User: What surface of the target does this binder cover? The target is a bacterial acyl-coenzyme A thioesterase, THEM4, and the binder is a 67-residue minibinder.

Target: MDESNQWCFACGKDNPIGLKLEFIEDEDSYSTTFTAGPEHQSYDGIMHGGLISTILDEVMVRYLYAKGFTAVTARLEVRFRQPTPIGEKLTIRATIQSQRGKLYEVRGKMTLPDGTVTAEGKATVAVVEDTHHDDTEK

Starting binder: SLIEYMIELWLENEEEIDEIVNFPGDDYDVVIVFEQVRKDGKDFLVLTVENLKTGKKRTFEEEIVDN

Here is the predicted structure of the unmutated complex.
């Protein structure tokens, strides 16, 4: 229950152009699904790279939120392996690779129904505890 | 809030990014990196786009205005 912004572009339910992502946490991963329509394309039939990047970042960051952290992305790397077609039900899955202090390395994959990986993400995510600390008054 | 800067930086430079991506060409293998960088006492969001097949590479940046 850490998300209250229903106008969030990625997961807000009230945003009329929002992606409305919903997440599933497994024991070792965090995932969502998404089917792009024509309004999400860059070239005819091809999903916009900016949206791919946004979804990958959101899933990877939200995995830390699901574990009870407040976190921000310090660095995001996305590799586009091939064009991602619209109209296919994509699975986007994040896994935590490592941790050093407040920094987490998280990987994400965007996968077609046939198992093909069209894009991959690597994020350095920093845990931020601003909502539970009185950092300016002490 | 970095997501909003990421989206804006991409959209402001979309034509140049599209040229580097070289889509719908045959040589599709592209890496992008977003990174927050502090320089000259200011914070910037830096976007690097590289097509690994053609070797074309560009860097774009936008100042992150605080708060």
């Amino acid at each position: 229950m850490d998300e209250s912004n229903q106008w969030c572009f990625a997961c807000g339910k009230d945003n009329p152009i929002g992606l409305k992502l919903e997440f599933i946490e497994d024991e070792d991963s965090y995932s969502t699904t998404f089917t792009a329509g024509p309004e999400h394309q860059s070239y005819d039939g091809i999903m916009h790279g900016g949206l791919i990047s946004t979804i990958l970042d959101e899933v990877m960051v939200r995995y830390l939120y699901a574990k009870g952290f407040t976190a921000v992305t310090a660095r995001l790397e996305v590799r586009f392996r091939q064009p991602t077609p619209i109209g296919e039900k994509l699975t986007i899955r994040a896994t935590i690779q490592s941790q050093r202090g407040k920094l987490y390395e998280v990987r994400g994959k965007m996968t077609l129904p046939d198992g093909t990986v069209t894009a991959e993400g690597k994020a350095t995510v920093a845990v931020v505890e601003d909502t539970h600390h009185d950092d300016t008054e002490k | 809030s970095l997501i909003e800067y990421m989206i804006e930086l991409w959209l402001e430079n979309e034509e140049e990014i599209d040229e580097i991506v070289n889509f719908p060409g045959d040589d599709y293998d592209v890496v992008i990196v977003f990174e927050q960088v502090r320089k000259d006492g200011k914070d910037f969001l830096v976007l690097t786009v590289e097509n690994l097949k053609t070797g074309k590479k560009r860097t774009f940046e936008e100042e992150i205005v605080d708060n």

Advisor: It covers an exposed strand, a neighbouring helix and nearby loops. The binder's first strand pairs with the backbone of target Leu76, Val78 and Phe80, while its first helix sets Trp10 against target His48, Gly49, Gly50 and Phe80. All structures and binding effects here are computed predictions, not measurements.

User: Does Asp29 to Trp in the binder hold the target more firmly?

Advisor: No, far less firmly, by prediction. Binder loop residue Asp29 forms a salt bridge with target Arg79, and with Trp the binder cannot be placed reliably. Replacing a complementary charge with a bulky ring is the likely cause. Asp29 stays.

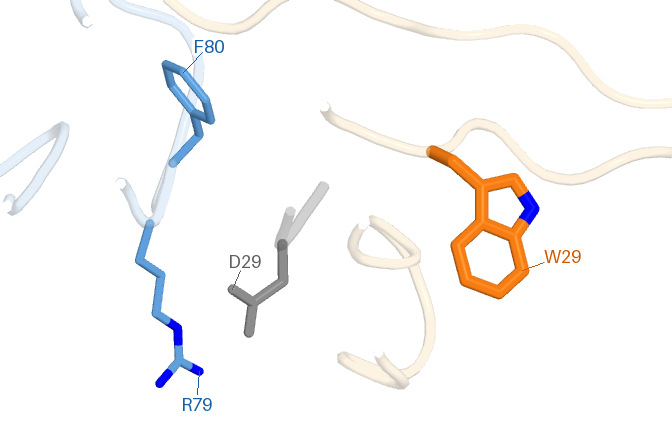
Asp29 to Trp, overlaid on the earlier pose, with the old side chain gray, the new one orange, and target Arg79 and Phe80 blue. Dashes in these pictures mark polar contacts in a single prediction; the text counts only contacts that most of the models share.

User: Does Phe23 to Tyr improve binding, or is it a liability?

Advisor: It improves predicted binding. In the binder's loop, Phe23 rests against target Tyr43 and Pro83, whereas Tyr keeps only Tyr43, so the contacts don't explain the gain. This candidate becomes the best design so far.

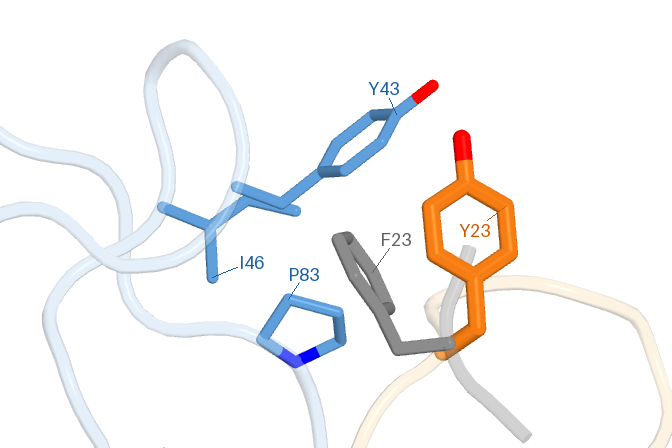
Phe23 to Tyr, with target Tyr43, Ile46 and Pro83.

User: Any binding penalty from Ile7 to Leu?

Advisor: None is predicted, and no bonus either. This binder helix position trades target Phe9 for Gly50. Other shifts may cancel out: binder Glu35 gains a salt bridge to target Arg75, for example, while binder Glu14 loses its hydrogen bond to target His48. Ile7 stays.

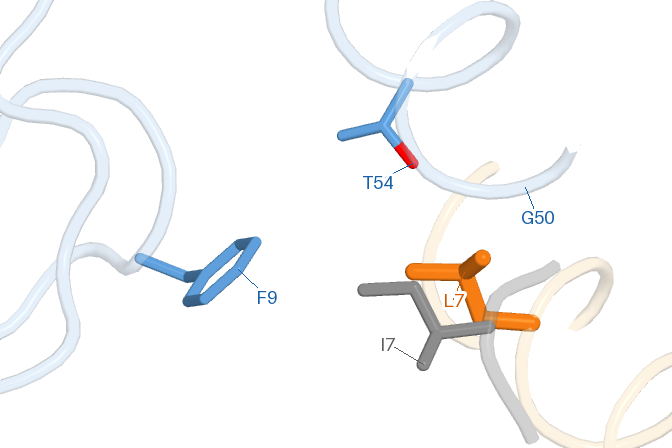
Ile7 to Leu, with target Phe9, Gly50 and Thr54.

User: I'm curious whether Ile32 to Val gives a firmer hold than the best design so far.

Advisor: No, the modelled hold is about as firm. Both residues suit the binder's strand, hydrogen bonding to the backbone of target Val78 and touching Val78 and Phe80. Ile's extra carbon seems dispensable, but the mutation isn't kept.

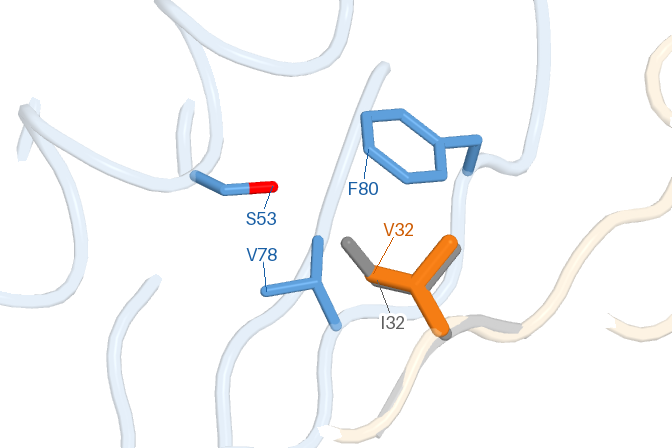
Ile32 to Val, with target Ser53, Val78 and Phe80.

User: Is Val31 to Pro an improvement or a liability?

Advisor: A large predicted liability. Binder Val31 lies against target Glu77 and Arg79, and the Pro candidate has no dependable bound arrangement. Proline lacks a backbone NH and restricts the chain's shape, so it probably distorts the pairing strand. Val31 stays.

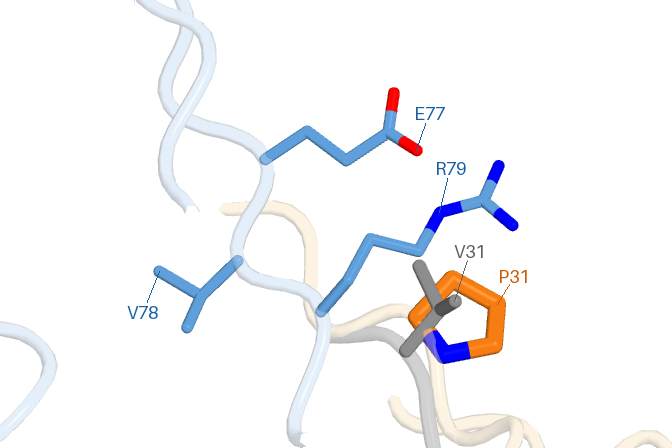
Val31 to Pro, with target Glu77, Val78 and Arg79.

User: Any penalty from Pro24 to Gly?

Advisor: None; it's a predicted bonus. Binder Pro24 has no lasting target contact, and Gly only grazes target Tyr43. Next door, however, binder Tyr23 now meets target Ser42 and Ile46 and hydrogen bonds to the backbone of Gly49. A more flexible loop plausibly lets the tyrosine settle in. Gly24 is carried forward.

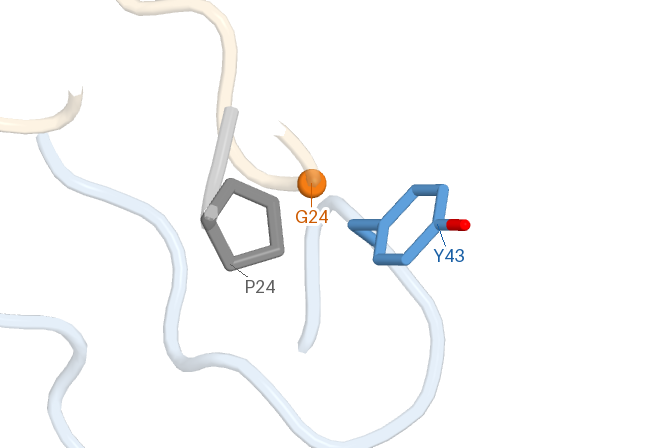
Pro24 to Gly near target Tyr43, with the old binder overlaid on the new pose.

User: On this background, does Ile7 to Leu bind the target more firmly?

Advisor: No, about as firmly in the prediction. Leu keeps Ile's contact with target Phe9 and adds Gly50, but binder Ile3, Met6 and Glu14 lose packing against target Glu58, Asp57 and His48, respectively. It looks like an even trade, and Ile7 stays.

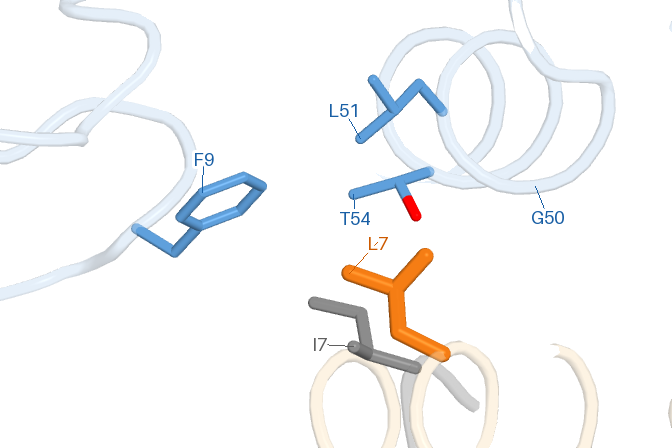
Ile7 to Leu, with target Phe9, Gly50, Leu51 and Thr54.

User: Does Glu14 to Leu help binding or hurt it?

Advisor: It hurts predicted binding badly. From the binder's helix, Glu14 hydrogen bonds to target His48, which the nonpolar Leu merely brushes. Binder Tyr23 also loses target Ser42 and its bond to Gly49. That wider disturbance may matter, since the first Leu7 candidate loses the His48 bond without a net cost. Glu14 stays.

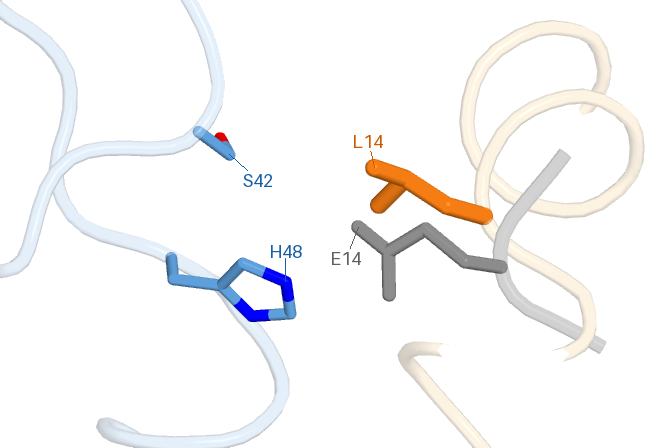
Glu14 to Leu, with target Ser42 and His48.

User: Any penalty from Asp29 to Trp in the best design so far?

Advisor: Yes, a large computed penalty. Again the salt bridge to target Arg79 goes, and no trustworthy placement emerges. Binder Tyr23 and Gly24 evidently don't compensate, so Asp29 stays.

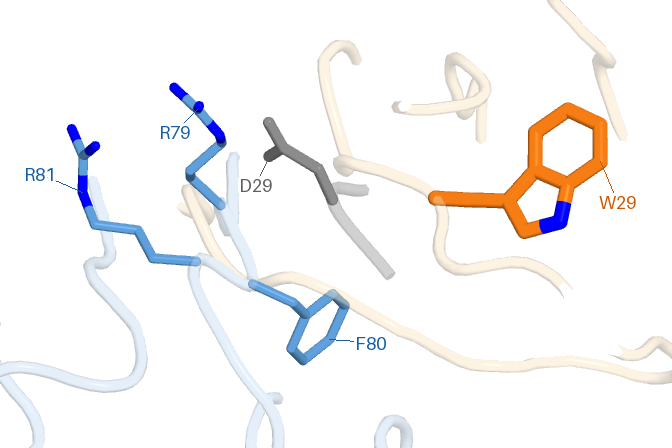
Asp29 to Trp, overlaid on the earlier pose, with target Arg79, Phe80 and Arg81.

User: Does Tyr28 to Ile leave the target more firmly bound?

Advisor: No, the expected hold is far weaker. Binder loop residue Tyr28 spans target Phe80, Gln82 and Pro83, while Ile reaches only Pro83. Binder Tyr23 also loses target Ser42, Ile46 and Gly49, suggesting that the broad ring at 28 braces the loop. Tyr28 stays.

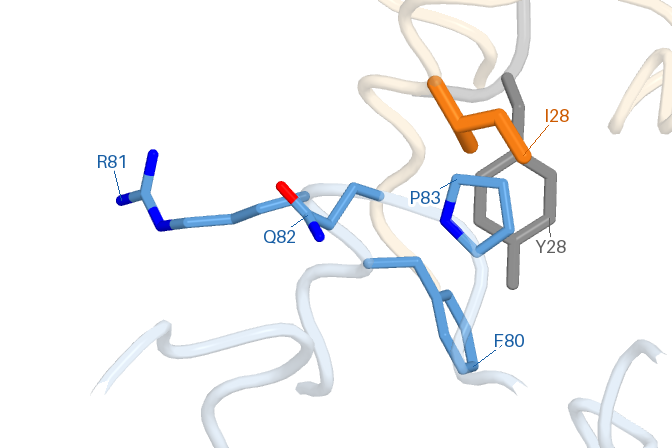
Tyr28 to Ile, with target Phe80, Arg81, Gln82 and Pro83.

User: Does Leu2 to Ala improve binding, or is it a liability?

Advisor: It's a predicted liability. Leu2, at the start of the binder's helix, touches target Thr73, and Ala has no steady partner. Binder Ile3 also shifts from target Thr54 and Glu58 to Asp57. The longer side chain probably anchors this end of the helix, and it stays.

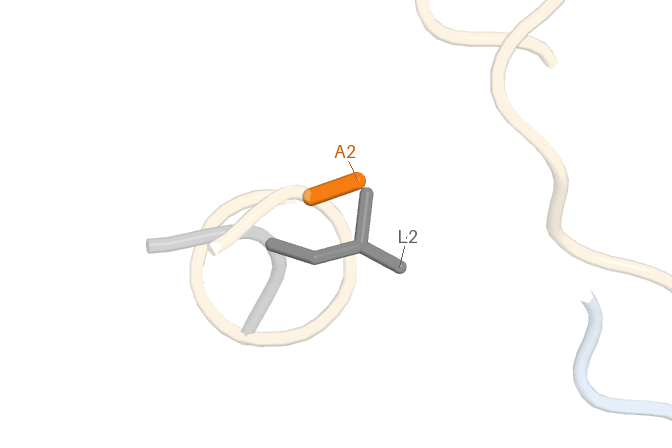
Leu2 to Ala, with the old binder overlaid on the new pose.

User: Any penalty from combining Glu8 to Gln, Val21 to Met and Ile32 to Val?

Advisor: None; together they're a modelled bonus. In the binder's helix, neither Glu8 nor Gln8 steadily touches the target, while Met21 reaches target Phe80, which Val21 does not. Binder Val32 keeps its backbone bond to target Val78 and its contact with Phe80, but stops packing against Val78. Binder Phe34 gains target Ser53.

Met's long nonpolar chain against an aromatic ring is a plausible contributor, but no single mutation can take the credit. All three are carried forward.

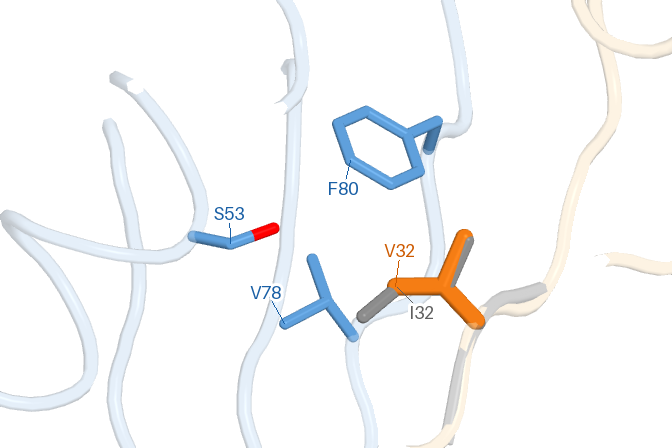
Ile32 to Val, with target Ser53, Val78 and Phe80.

User: I wonder whether Asp18 to Glu tightens the hold.

Advisor: No, predicted binding is about the same. Binder helix residue Asp18 skims target Ser42, and the longer Glu hydrogen bonds to it. That bond may only repay the cost of displacing water and ordering a flexible side chain. Asp18 stays.

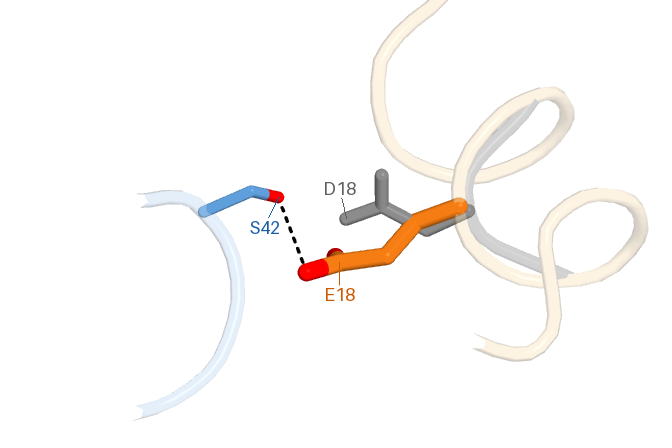
Asp18 to Glu, with target Ser42.

User: Is Gln36 to Val a gain or a liability?

Advisor: Neither; it's computed to be neutral. Val loses the hydrogen bond from binder Gln36 to the backbone of target Thr73 but keeps the backbone pairing with target Ala74. Valine's preference for strands may offset the loss. Gln36 stays.

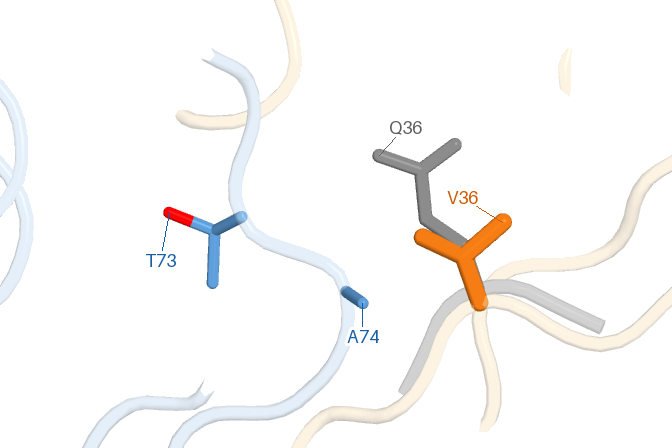
Gln36 to Val, with target Thr73 and Ala74.

User: Any binding cost from Met6 to Val?

Advisor: Yes, a cost is predicted. Binder Met6 lies against Ser53 and Asp57 on the target's helix, whereas Val only grazes target Gly50, Ser53 and Thr54. Binder Gln36 also loses its bond to target Thr73. Val is probably too short, and it suits helices less well. Met6 stays.

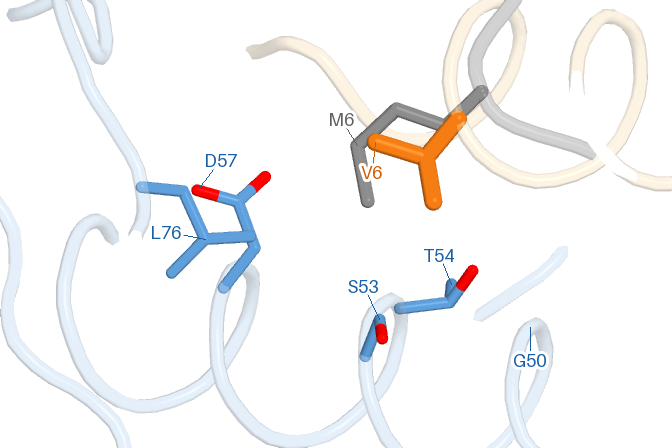
Met6 to Val, with target Gly50, Ser53, Thr54 and Asp57.

User: Does changing Tyr23 back to Phe bind the target more firmly?

Advisor: No, less firmly, as modelled. Phe keeps target Tyr43 and Ile46 but loses Ser42 and the hydrogen bond to the Gly49 backbone. The rings differ only by a hydroxyl, which suggests that this group is useful here. Tyr23 stays.

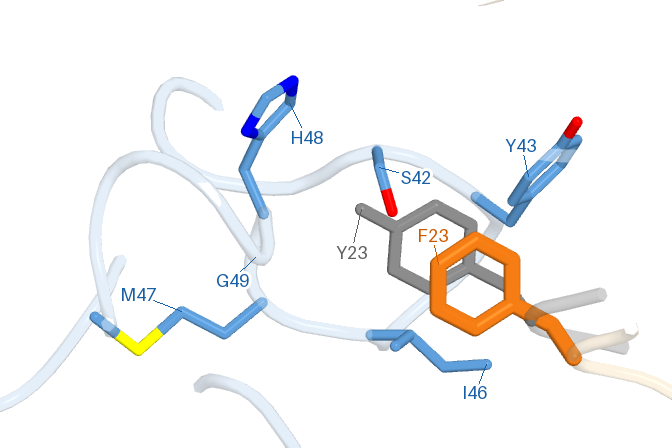
Tyr23 to Phe, with target Ser42, Tyr43, Ile46 and Gly49.

User: Does Gly24 to Leu improve binding, or is it a liability?

Advisor: It's a liability in the prediction. Binder Gly24 brushes target Tyr43, and Leu adds only a glancing touch on Ile46. Since Gly outperforms both Pro and Leu, backbone freedom probably matters more here than side-chain surface. Gly24 stays.

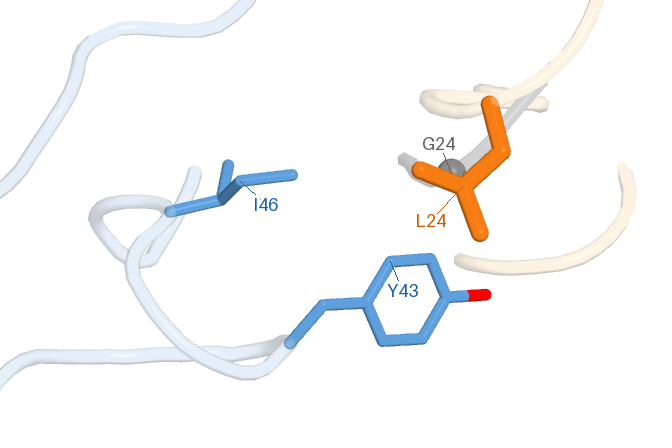
Gly24 to Leu, with target Tyr43 and Ile46.

User: Which design is best overall?

Advisor: The one carrying Glu8 to Gln, Val21 to Met, Phe23 to Tyr, Pro24 to Gly and Ile32 to Val. It is predicted to bind far better than the starting binder, with a confidently modelled interface.

Its sequence: SLIEYMIQLWLENEEEIDEIMNYGGDDYDVVVVFEQVRKDGKDFLVLTVENLKTGKKRTFEEEIVDN

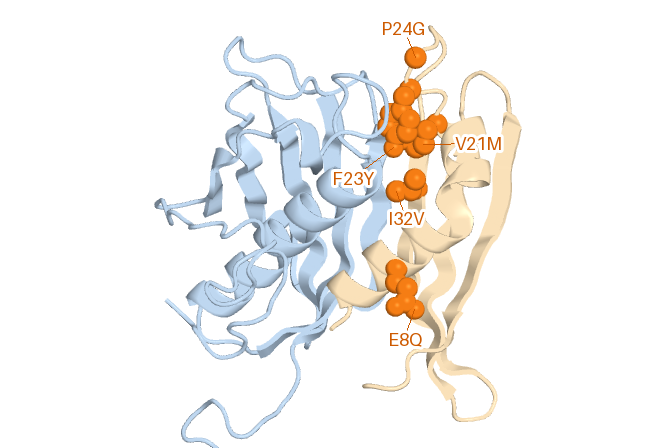
The whole final complex, with the target pale blue, the binder pale orange and side chains that differ from the start as orange spheres.

User: What does this target want from a binder?

Advisor: The predictions favor a binder strand whose positions 30, 32, 34 and 36 pair with the backbone of target Phe80, Val78, Leu76 and Ala74, preceded by an acidic Asp29 facing target Arg79. Around target Phe80, they favor aromatic and nonpolar side chains: binder Tyr28, along with Trp10 and Met21, whose individual contributions are untested. Binder Tyr23 offers a hydroxyl to the backbone of target Gly49, apparently helped by a flexible Gly24. On the binder's helix, they favor the long nonpolar Leu2 and Met6, and a hydrogen-bonding Glu14 opposite target His48.

Binder positions 7, 18, 32 and 36 tolerate the mutations tried, and an added contact alone doesn't ensure a gain. The predictions argue against proline in the pairing strand, Trp in place of the acid at 29, a nonpolar Leu at 14, smaller side chains at 2, 6 or 28, and giving up either the hydroxyl at 23 or the glycine at 24.